User: How does this 67-residue minibinder sit on its target, an HU domain-containing protein from Bacteroidaceae?

Starting design: SGESLDELLRRWIAALRELANIIRNSPDPNSPEARRRIAAQLRRILEIFSEIGNYFARELRRRLRGQ

Target: MKKTVTYSVVGRVNPADRESGEVKYYAQSQARGEMGIREIAERIHQMCTVTRADVMAVLTGLEDIVSEGLQGGEIVRLGELGSLQLSLSGEGAATEDTYTDSMIEKVRVLFRPGTVMQEAINNLAFEKVPVKYKKEEEEEEEEEGGLGA

Predicted complex (target, then binder):
């Protein structure tokens, strides 16, 4: 009946005070499962009269169109649900004139959720569960993460 | 108001088919004329994609408000 977001609790060394070695515990999202593209297509098919095969063609075509838009440097917008764009990171240069594209080290795809997605998560119910996967070790990398906003 | 999901998906499928036709029927798909037609069609496809997103955003918002 009521949907819950499942989480587990993970211990981490406080990044603001690494010298103390103090461990604090934080929530980590634990996926309940995955919804694959075939299940998505079935749900869309049940909302309309378009065949499942045509919905699958739309969904696979989306992969190609998003890839082409991103390769062209465009922001690919899916209405108010959100947008996709490239995020760049790499070396810095002392002056603007000396920057070359060889200094770009990573390119990532960044999803920016729209306001309706943020509204959907405002009143979540949570459920604590055991960790299903091996915990990540404490992070040692910081600053210059290279991930855009 | 607005387009139903059926109408949006059928417009999307038609737009994808038209892109394929533009490419298939271009004598030189790298020509400036062909590139312009392909780019225009890609923008139309992305616009329909955005409208589909708007449809689902309205449906999500409606469910959250209990309408």
């Amino acid at each position: 009946m009521k949907k819950t977001v499942t989480y587990s609790v993970v211990g981490r060394v406080n990044p603001a005070d690494r010298e103390s070695g103090e461990v604090k515990y934080y929530a980590q999202s634990q996926a309940r499962g995955e919804m694959g593209i075939r299940e998505i297509a079935e749900r869309i098919h049940q909302m309309c009269t378009v065949t499942r095969a045509d919905v699958m063609a739309v969904l696979t075509g989306l992969e190609d169109i998003v890839s082409e838009g991103l390769q062209g440097g465009e922001i690919v917008r899916l209405g108010e649900l959100g947008s996709l764009q490239l995020s760049l990171s790499g070396e810095g240069a002392a002056t603007e004139d000396t920057y070359t594209d060889s200094m770009i080290e990573k390119v990532r795809v960044l999803f920016r959720p729209g306001t309706v997605m943020q509204e959907a998560i405002n009143n979540l119910a949570f459920e604590k569960v055991p960790v299903k996967y091996k915990k990540e070790e404490e992070e040692e990398e910081e600053e210059e993460g290279g991930l855009g906003a | 108001s607005g387009e139903s999901l059926d109408e949006l998906l059928r417009r999307w499928i038609a737009a994808l088919r038209e892109l394929a036709n533009i490419i298939r029927n271009s004598p030189d798909p790298n020509s400036p004329e062909a590139r312009r037609r392909i780019a225009a069609q890609l923008r139309r496809i992305l616009e329909i994609f955005s409208e589909i997103g708007n449809y689902f955003a309205r449906e999500l918002r409606r469910r959250l408000r209990g309408q």

Model: It lays two helices against the target. On the first, L5, L9, W12 and I13 cover a largely hydrophobic stretch including target M47, V50, V58 and L62, while D6 and R10 hydrogen-bond to target T49. The second runs past target I65, G79 and E80 to V116 and A120, with binder F49 in a hydrophobic patch and R61 pairing with target E80 and E119. All structures and outcomes here come from computation, with nothing measured in an experiment.

User: Each step alters the incumbent, the best binder so far. What comes of L to V at position 9, R to K at position 10 and L to F at position 60?

Model: Computed binding goes down. In the incumbent, L9 rests on target V50 and V58, R10 bonds to target T49, and L60 meets target V116 and A120. The variant cannot be placed reliably, so no single replacement can be blamed.

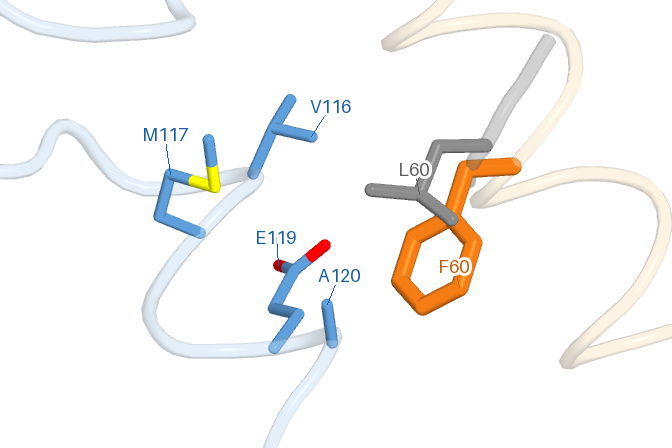
L to F at position 60, with the old side chain gray, the new one orange, and target V116, M117, E119 and A120 blue. Dashes in these pictures mark polar contacts in a single prediction; only those that persist from model to model count as bonds in the text.

User: And R to Q at position 35 with S to E at position 50?

Model: This pair is predicted to boost binding and is carried forward. Position 35 makes no lasting contact either way. E50 trades serine's hydrogen bond to the target G79 backbone for packing against target R77 and G79, and binder L16 now reaches target I65. An acid may suit the neighborhood of R77, though neither replacement is tested alone.

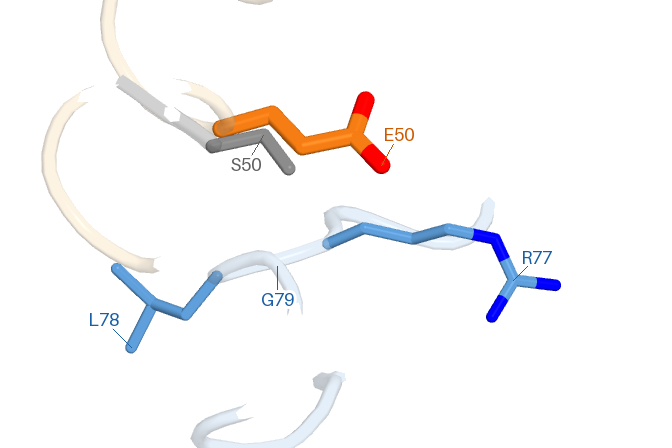
S to E at position 50, beside target R77, L78 and G79.

User: What about D to S at position 6 and N to D at position 54?

Model: They are expected to hurt, so the incumbent stays. S6 keeps the hydrogen bonds to target T49 but loses the packing on C48 and T49. Binder D54 retains asparagine's bond to the target E80 backbone while bringing a negative charge near that glutamate. Either change could contribute in this setting.

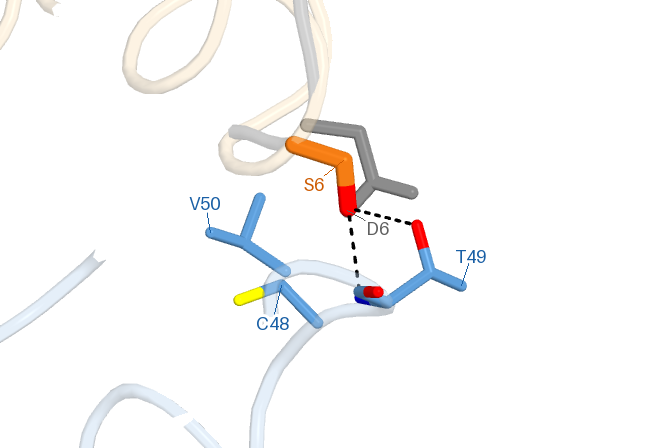
D to S at position 6, near target C48, T49 and V50.

User: How do D to P at position 6 and L to K at position 16 fare?

Model: They are predicted to diminish binding. Proline lies against target C48 and V50 but forfeits the hydrogen bonds to T49. Lysine touches target G61, whereas leucine meets I65. The lost bonds and a charge beside a nonpolar surface are both plausible costs.

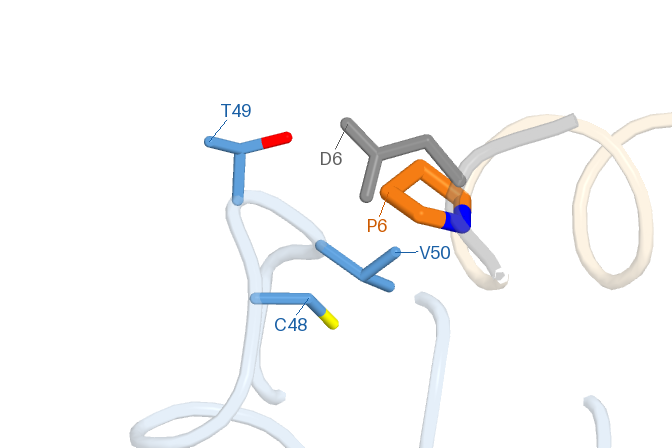
D to P at position 6, with target C48, T49 and V50.

User: What follows from L to V at position 5 and I to A at position 13?

Model: Computed binding goes down sharply. L5 covers target M47 and C48, and I13 covers target D54 and V58. Shorter side chains may leave gaps under the first helix, but there is no dependable model of the variant complex to confirm that.

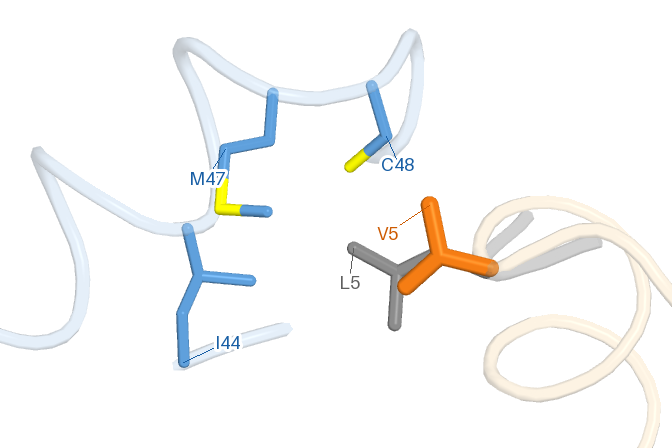
L to V at position 5, facing target I44, M47 and C48.

User: Suppose the step is A to D at position 57 and R to H at position 61?

Model: That is expected to hurt badly, and the binder's placement becomes uncertain. A57 tucks against target E80 and L81, while R61 forms a salt bridge with target E80 and leans on V116. Adding an acid beside E80 while removing its positive partner probably makes a poor electrostatic match.

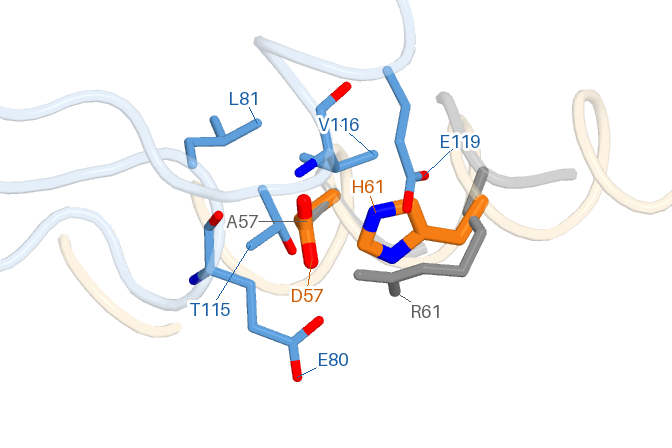
A to D at position 57 and R to H at position 61, overlaid on the incumbent's pose near target E80, L81 and V116.

User: And L to M at position 9, R to Q at position 10 and F to Y at position 56?

Model: Together they are predicted to diminish binding greatly. The original residues touch target V50 and V58, T49 and V50, and I44 and M47, respectively. With no trustworthy arrangement for the variant, the contacts cannot say which replacement matters.

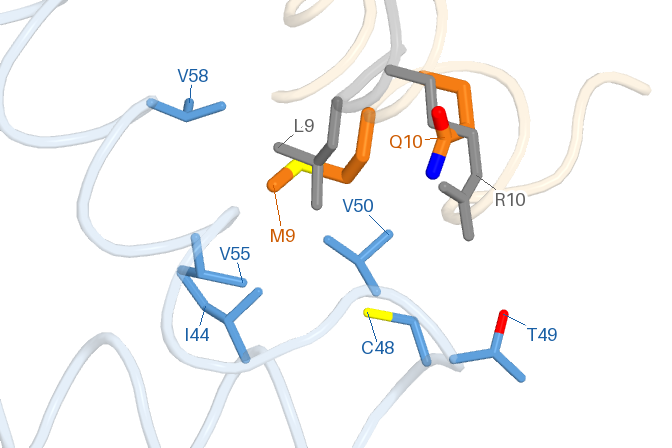
L to M at position 9 and R to Q at position 10, around target T49, V50 and V58.

User: What happens with L to F at position 42 and F to L at position 49?

Model: Computed binding goes up, making this the incumbent. At position 42, leucine touches only target E68, whereas the ring spreads over I65, E68 and G69. Binder L49 keeps target L62 and L78 but gives up V66 and V76, and binder L46 leaves target I65. The broader reach of F42 may outweigh those losses, or leucine may simply fit position 49 more comfortably.

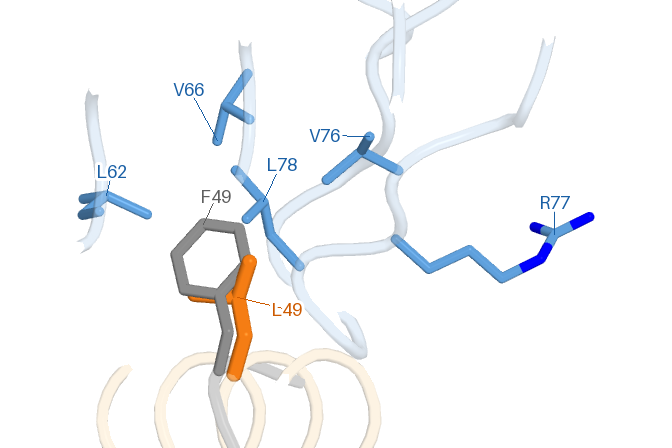
F to L at position 49, among target L62, V66, V76 and L78.

User: How about I to Y at position 13, R to Y at position 61 and L to F at position 64?

Model: Expect these to hurt considerably. Aromatic rings replace I13 against target D54 and V58, R61 in its salt bridge to target E80, and L64 against target E119 and A120. Crowding and the lost charge are possible causes, though the new contacts are unresolved.

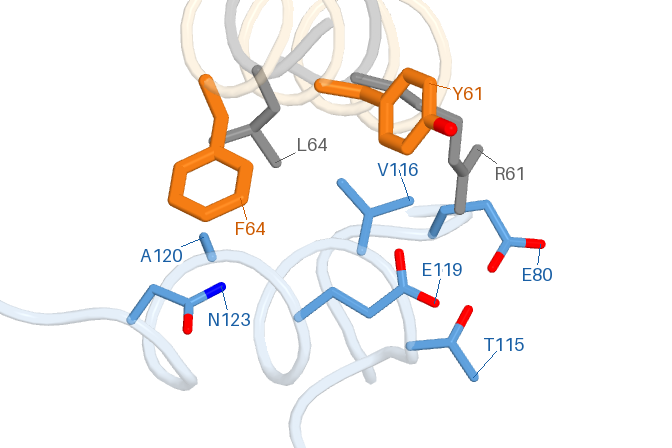
L to F at position 64 and R to Y at position 61, near target E80, V116, E119 and A120.

User: What do L to H at position 16 and N to D at position 54 do?

Model: Computed binding is essentially unchanged, and neither is kept. H16 holds on to target I65 and adds G61, while binder W12 gains target G61 and binder L46 regains target I65. Binder D54 again puts like charge near target E80, so gains and costs may cancel.

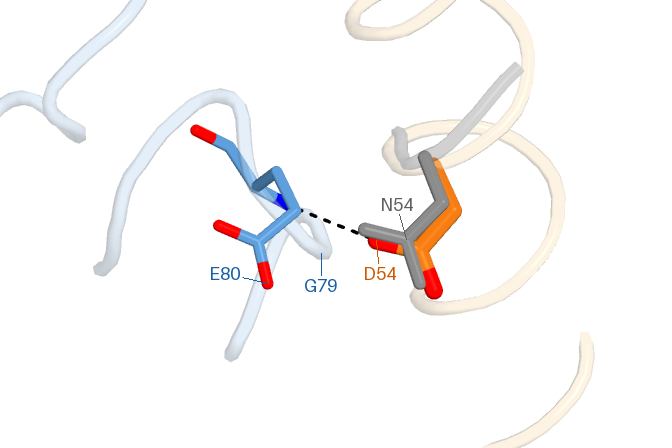
N to D at position 54, beside target G79 and E80.

User: And R to E at position 61 with R to M at position 63?

Model: This step is predicted to diminish binding. Reversing the charge at position 61 removes the salt bridge to target E80 and leaves only a glancing touch on V116. Position 63 has no stable contact before or after, which makes the lost bridge the likelier explanation.

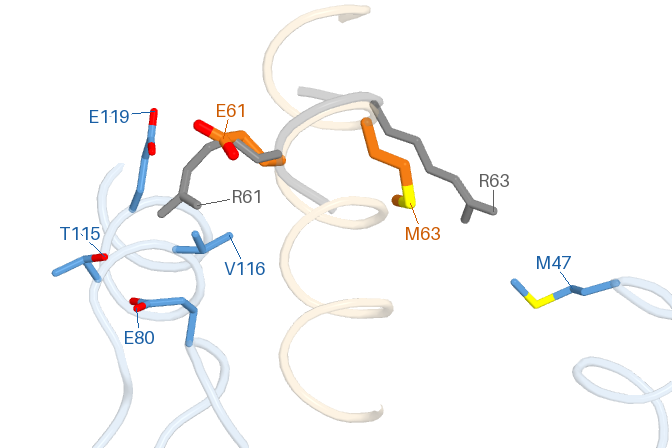
R to E at position 61 and R to M at position 63, with target M47, E80, V116 and E119.

User: What about D to S at position 6, I to N at position 13 and N to D at position 54?

Model: Computed binding goes up markedly, and all three enter the incumbent. N13 exchanges packing on target D54 and V58 for a hydrogen bond to the target D54 backbone. Binder S6 still bonds to target T49, and binder D54 to the target E80 backbone, despite the like charges. Elsewhere, R10 gains packing on target V50, W12 meets target G61, and R43 forms a salt bridge with target E74. Since the other two replacements are predicted to hurt as a pair, N13 is the likely difference, although that comparison involves an earlier incumbent.

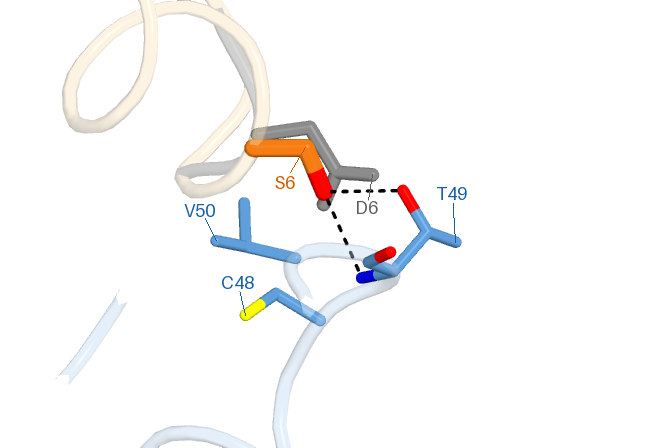
D to S at position 6, alongside target C48, T49 and V50.

User: How does the binder take R to S at position 10, W to L at position 12 and R to A at position 43?

Model: These are expected to hurt severely. R10 bonds to target T49, R43 pairs with target E74, and W12 bonds to the target V58 backbone while covering V58, G61, L62 and I65. Smaller side chains presumably cannot do the same work, and the variant finds no convincing position on the target.

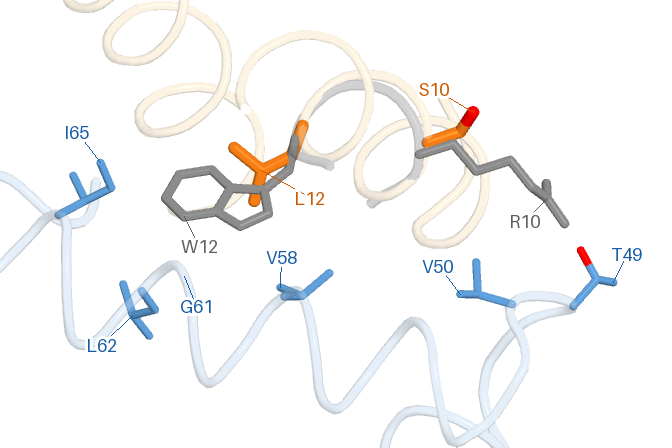
W to L at position 12 and R to S at position 10, overlaid on the incumbent's pose by target T49, V58, L62 and I65.

User: What results from L to F at position 60 and R to L at position 61?

Model: Computed binding goes down steeply. F60 keeps target A120 but loses V116. L61 cannot make the salt bridge to target E80 and only grazes V116 and E119. Binder A57 picks up target V116, but binder L64 loses target E119. Extra hydrophobicity seems a poor substitute for the original fit and charge pairing.

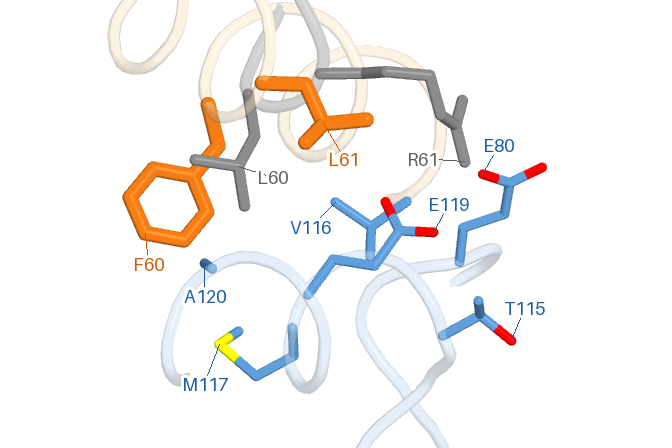
L to F at position 60 and R to L at position 61, facing target E80, V116, E119 and A120.

User: And R to N at position 63 with R to K at position 65?

Model: Predicted binding holds about level, and the incumbent stays. The faint contact of R63 with target M47 disappears, as does the salt bridge from R65 to target E119. That bridge, near the binder's end, apparently adds little.

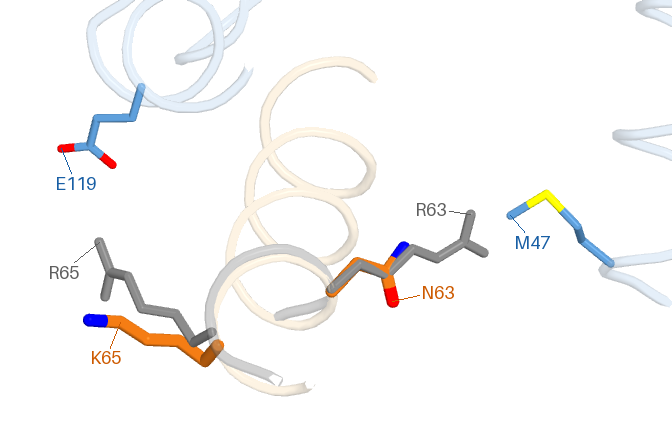
R to K at position 65 and R to N at position 63, with target M47 and E119.

User: What of L to Y at position 49, E to T at position 50 and L to M at position 60?

Model: The combination is predicted to diminish binding substantially. L49 sits on target L62 and L78, E50 on target R77 and G79, and L60 on target V116 and A120. Phenylalanine fits position 49 in earlier designs, so tyrosine's hydroxyl may be more troublesome than its ring. That is speculative, given three replacements and no reliable structure.

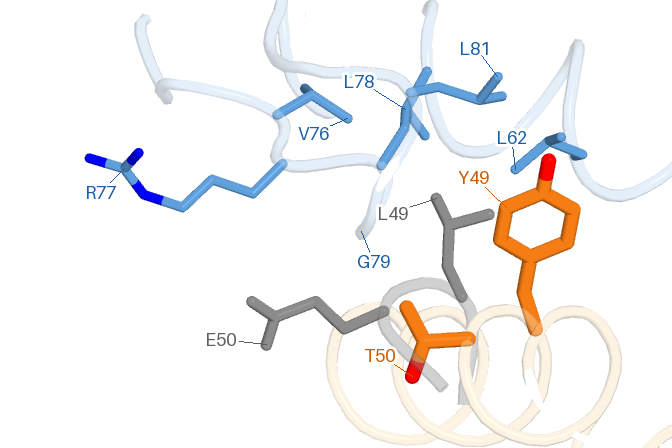
L to Y at position 49 and E to T at position 50, near target L62, R77, L78 and G79.

User: How do W to H at position 12 and R to K at position 65 compare with the incumbent?

Model: They are expected to hurt a great deal, leaving the binding mode unclear. K65 also appears in a neutral step, despite losing the bridge to target E119, so suspicion falls on H12. Its smaller, more polar ring probably cannot cover target V58, G61, L62 and I65 as tryptophan does.

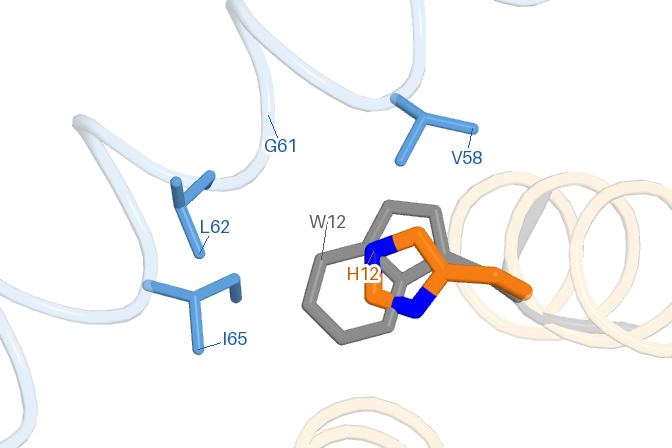
W to H at position 12, against target V58, G61, L62 and I65.

User: And R to A at position 43 with E to H at position 50?

Model: Computed binding goes down by a wide margin. Alanine cannot reproduce the salt bridge to target E74, and histidine removes the acid beside target R77 and G79. Poorer charge matching is a reasonable guess, but the variant's modelled placement is too uncertain to check.

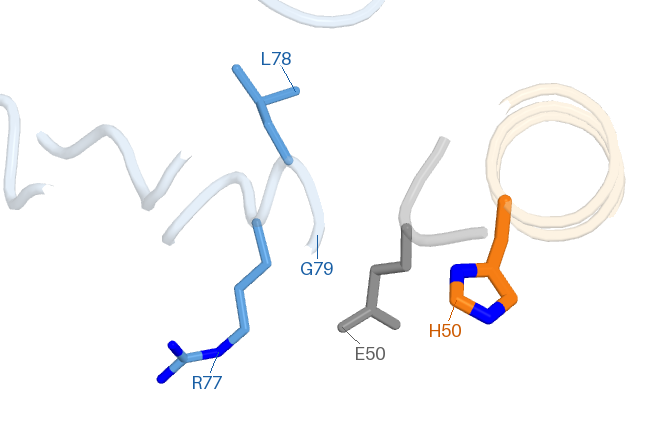
E to H at position 50, next to target R77, L78 and G79.

User: Which design comes out best overall, and what does this target want?

Model: The best carries S6, N13, Q35, F42, L49, E50 and D54. Its predicted binding is far better than the starting design's, and its interface is modelled with confidence.

Final design: SGESLSELLRRWNAALRELANIIRNSPDPNSPEAQRRIAAQFRRILEILEEIGDYFARELRRRLRGQ

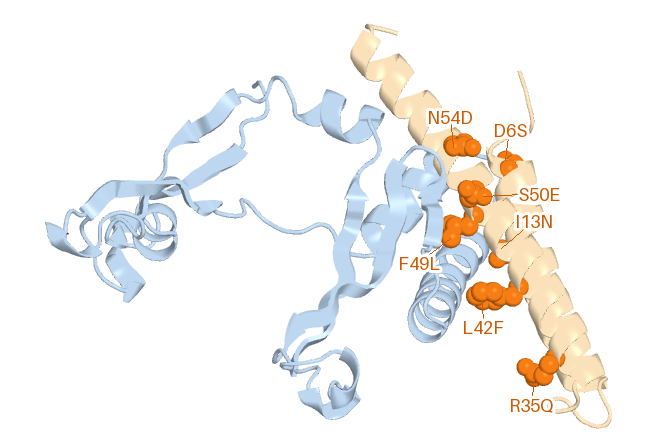
The whole final complex, with the target pale blue, the binder pale orange, and side chains that differ from the start as orange spheres.

The predictions favor hydrophobic packing edged by well-placed polar groups. On the binder's first helix, that means tryptophan at position 12 over target V58 to I65, supported by leucines at 5, 9 and 16. Positions 6 and 10 supply hydrogen bonds to target T49, and asparagine at 13 reaches the target D54 backbone.

On the second helix, they favor phenylalanine at 42 together with leucine at 49, a small residue at 57, and nonpolar packing from F56, L60 and L64. Charges are matched by R43 at target E74, E50 near target R77, and especially R61 at target E80. Binder positions 63 and 65 look tolerant, and binder D54 has no demonstrated benefit of its own.

They argue against shrinking W12, putting proline at 6, or adding aromatic bulk at 60, and every step that replaces R61 lowers computed binding. Because the replacements come in groups, each of these preferences is an inference that may depend on the surrounding design.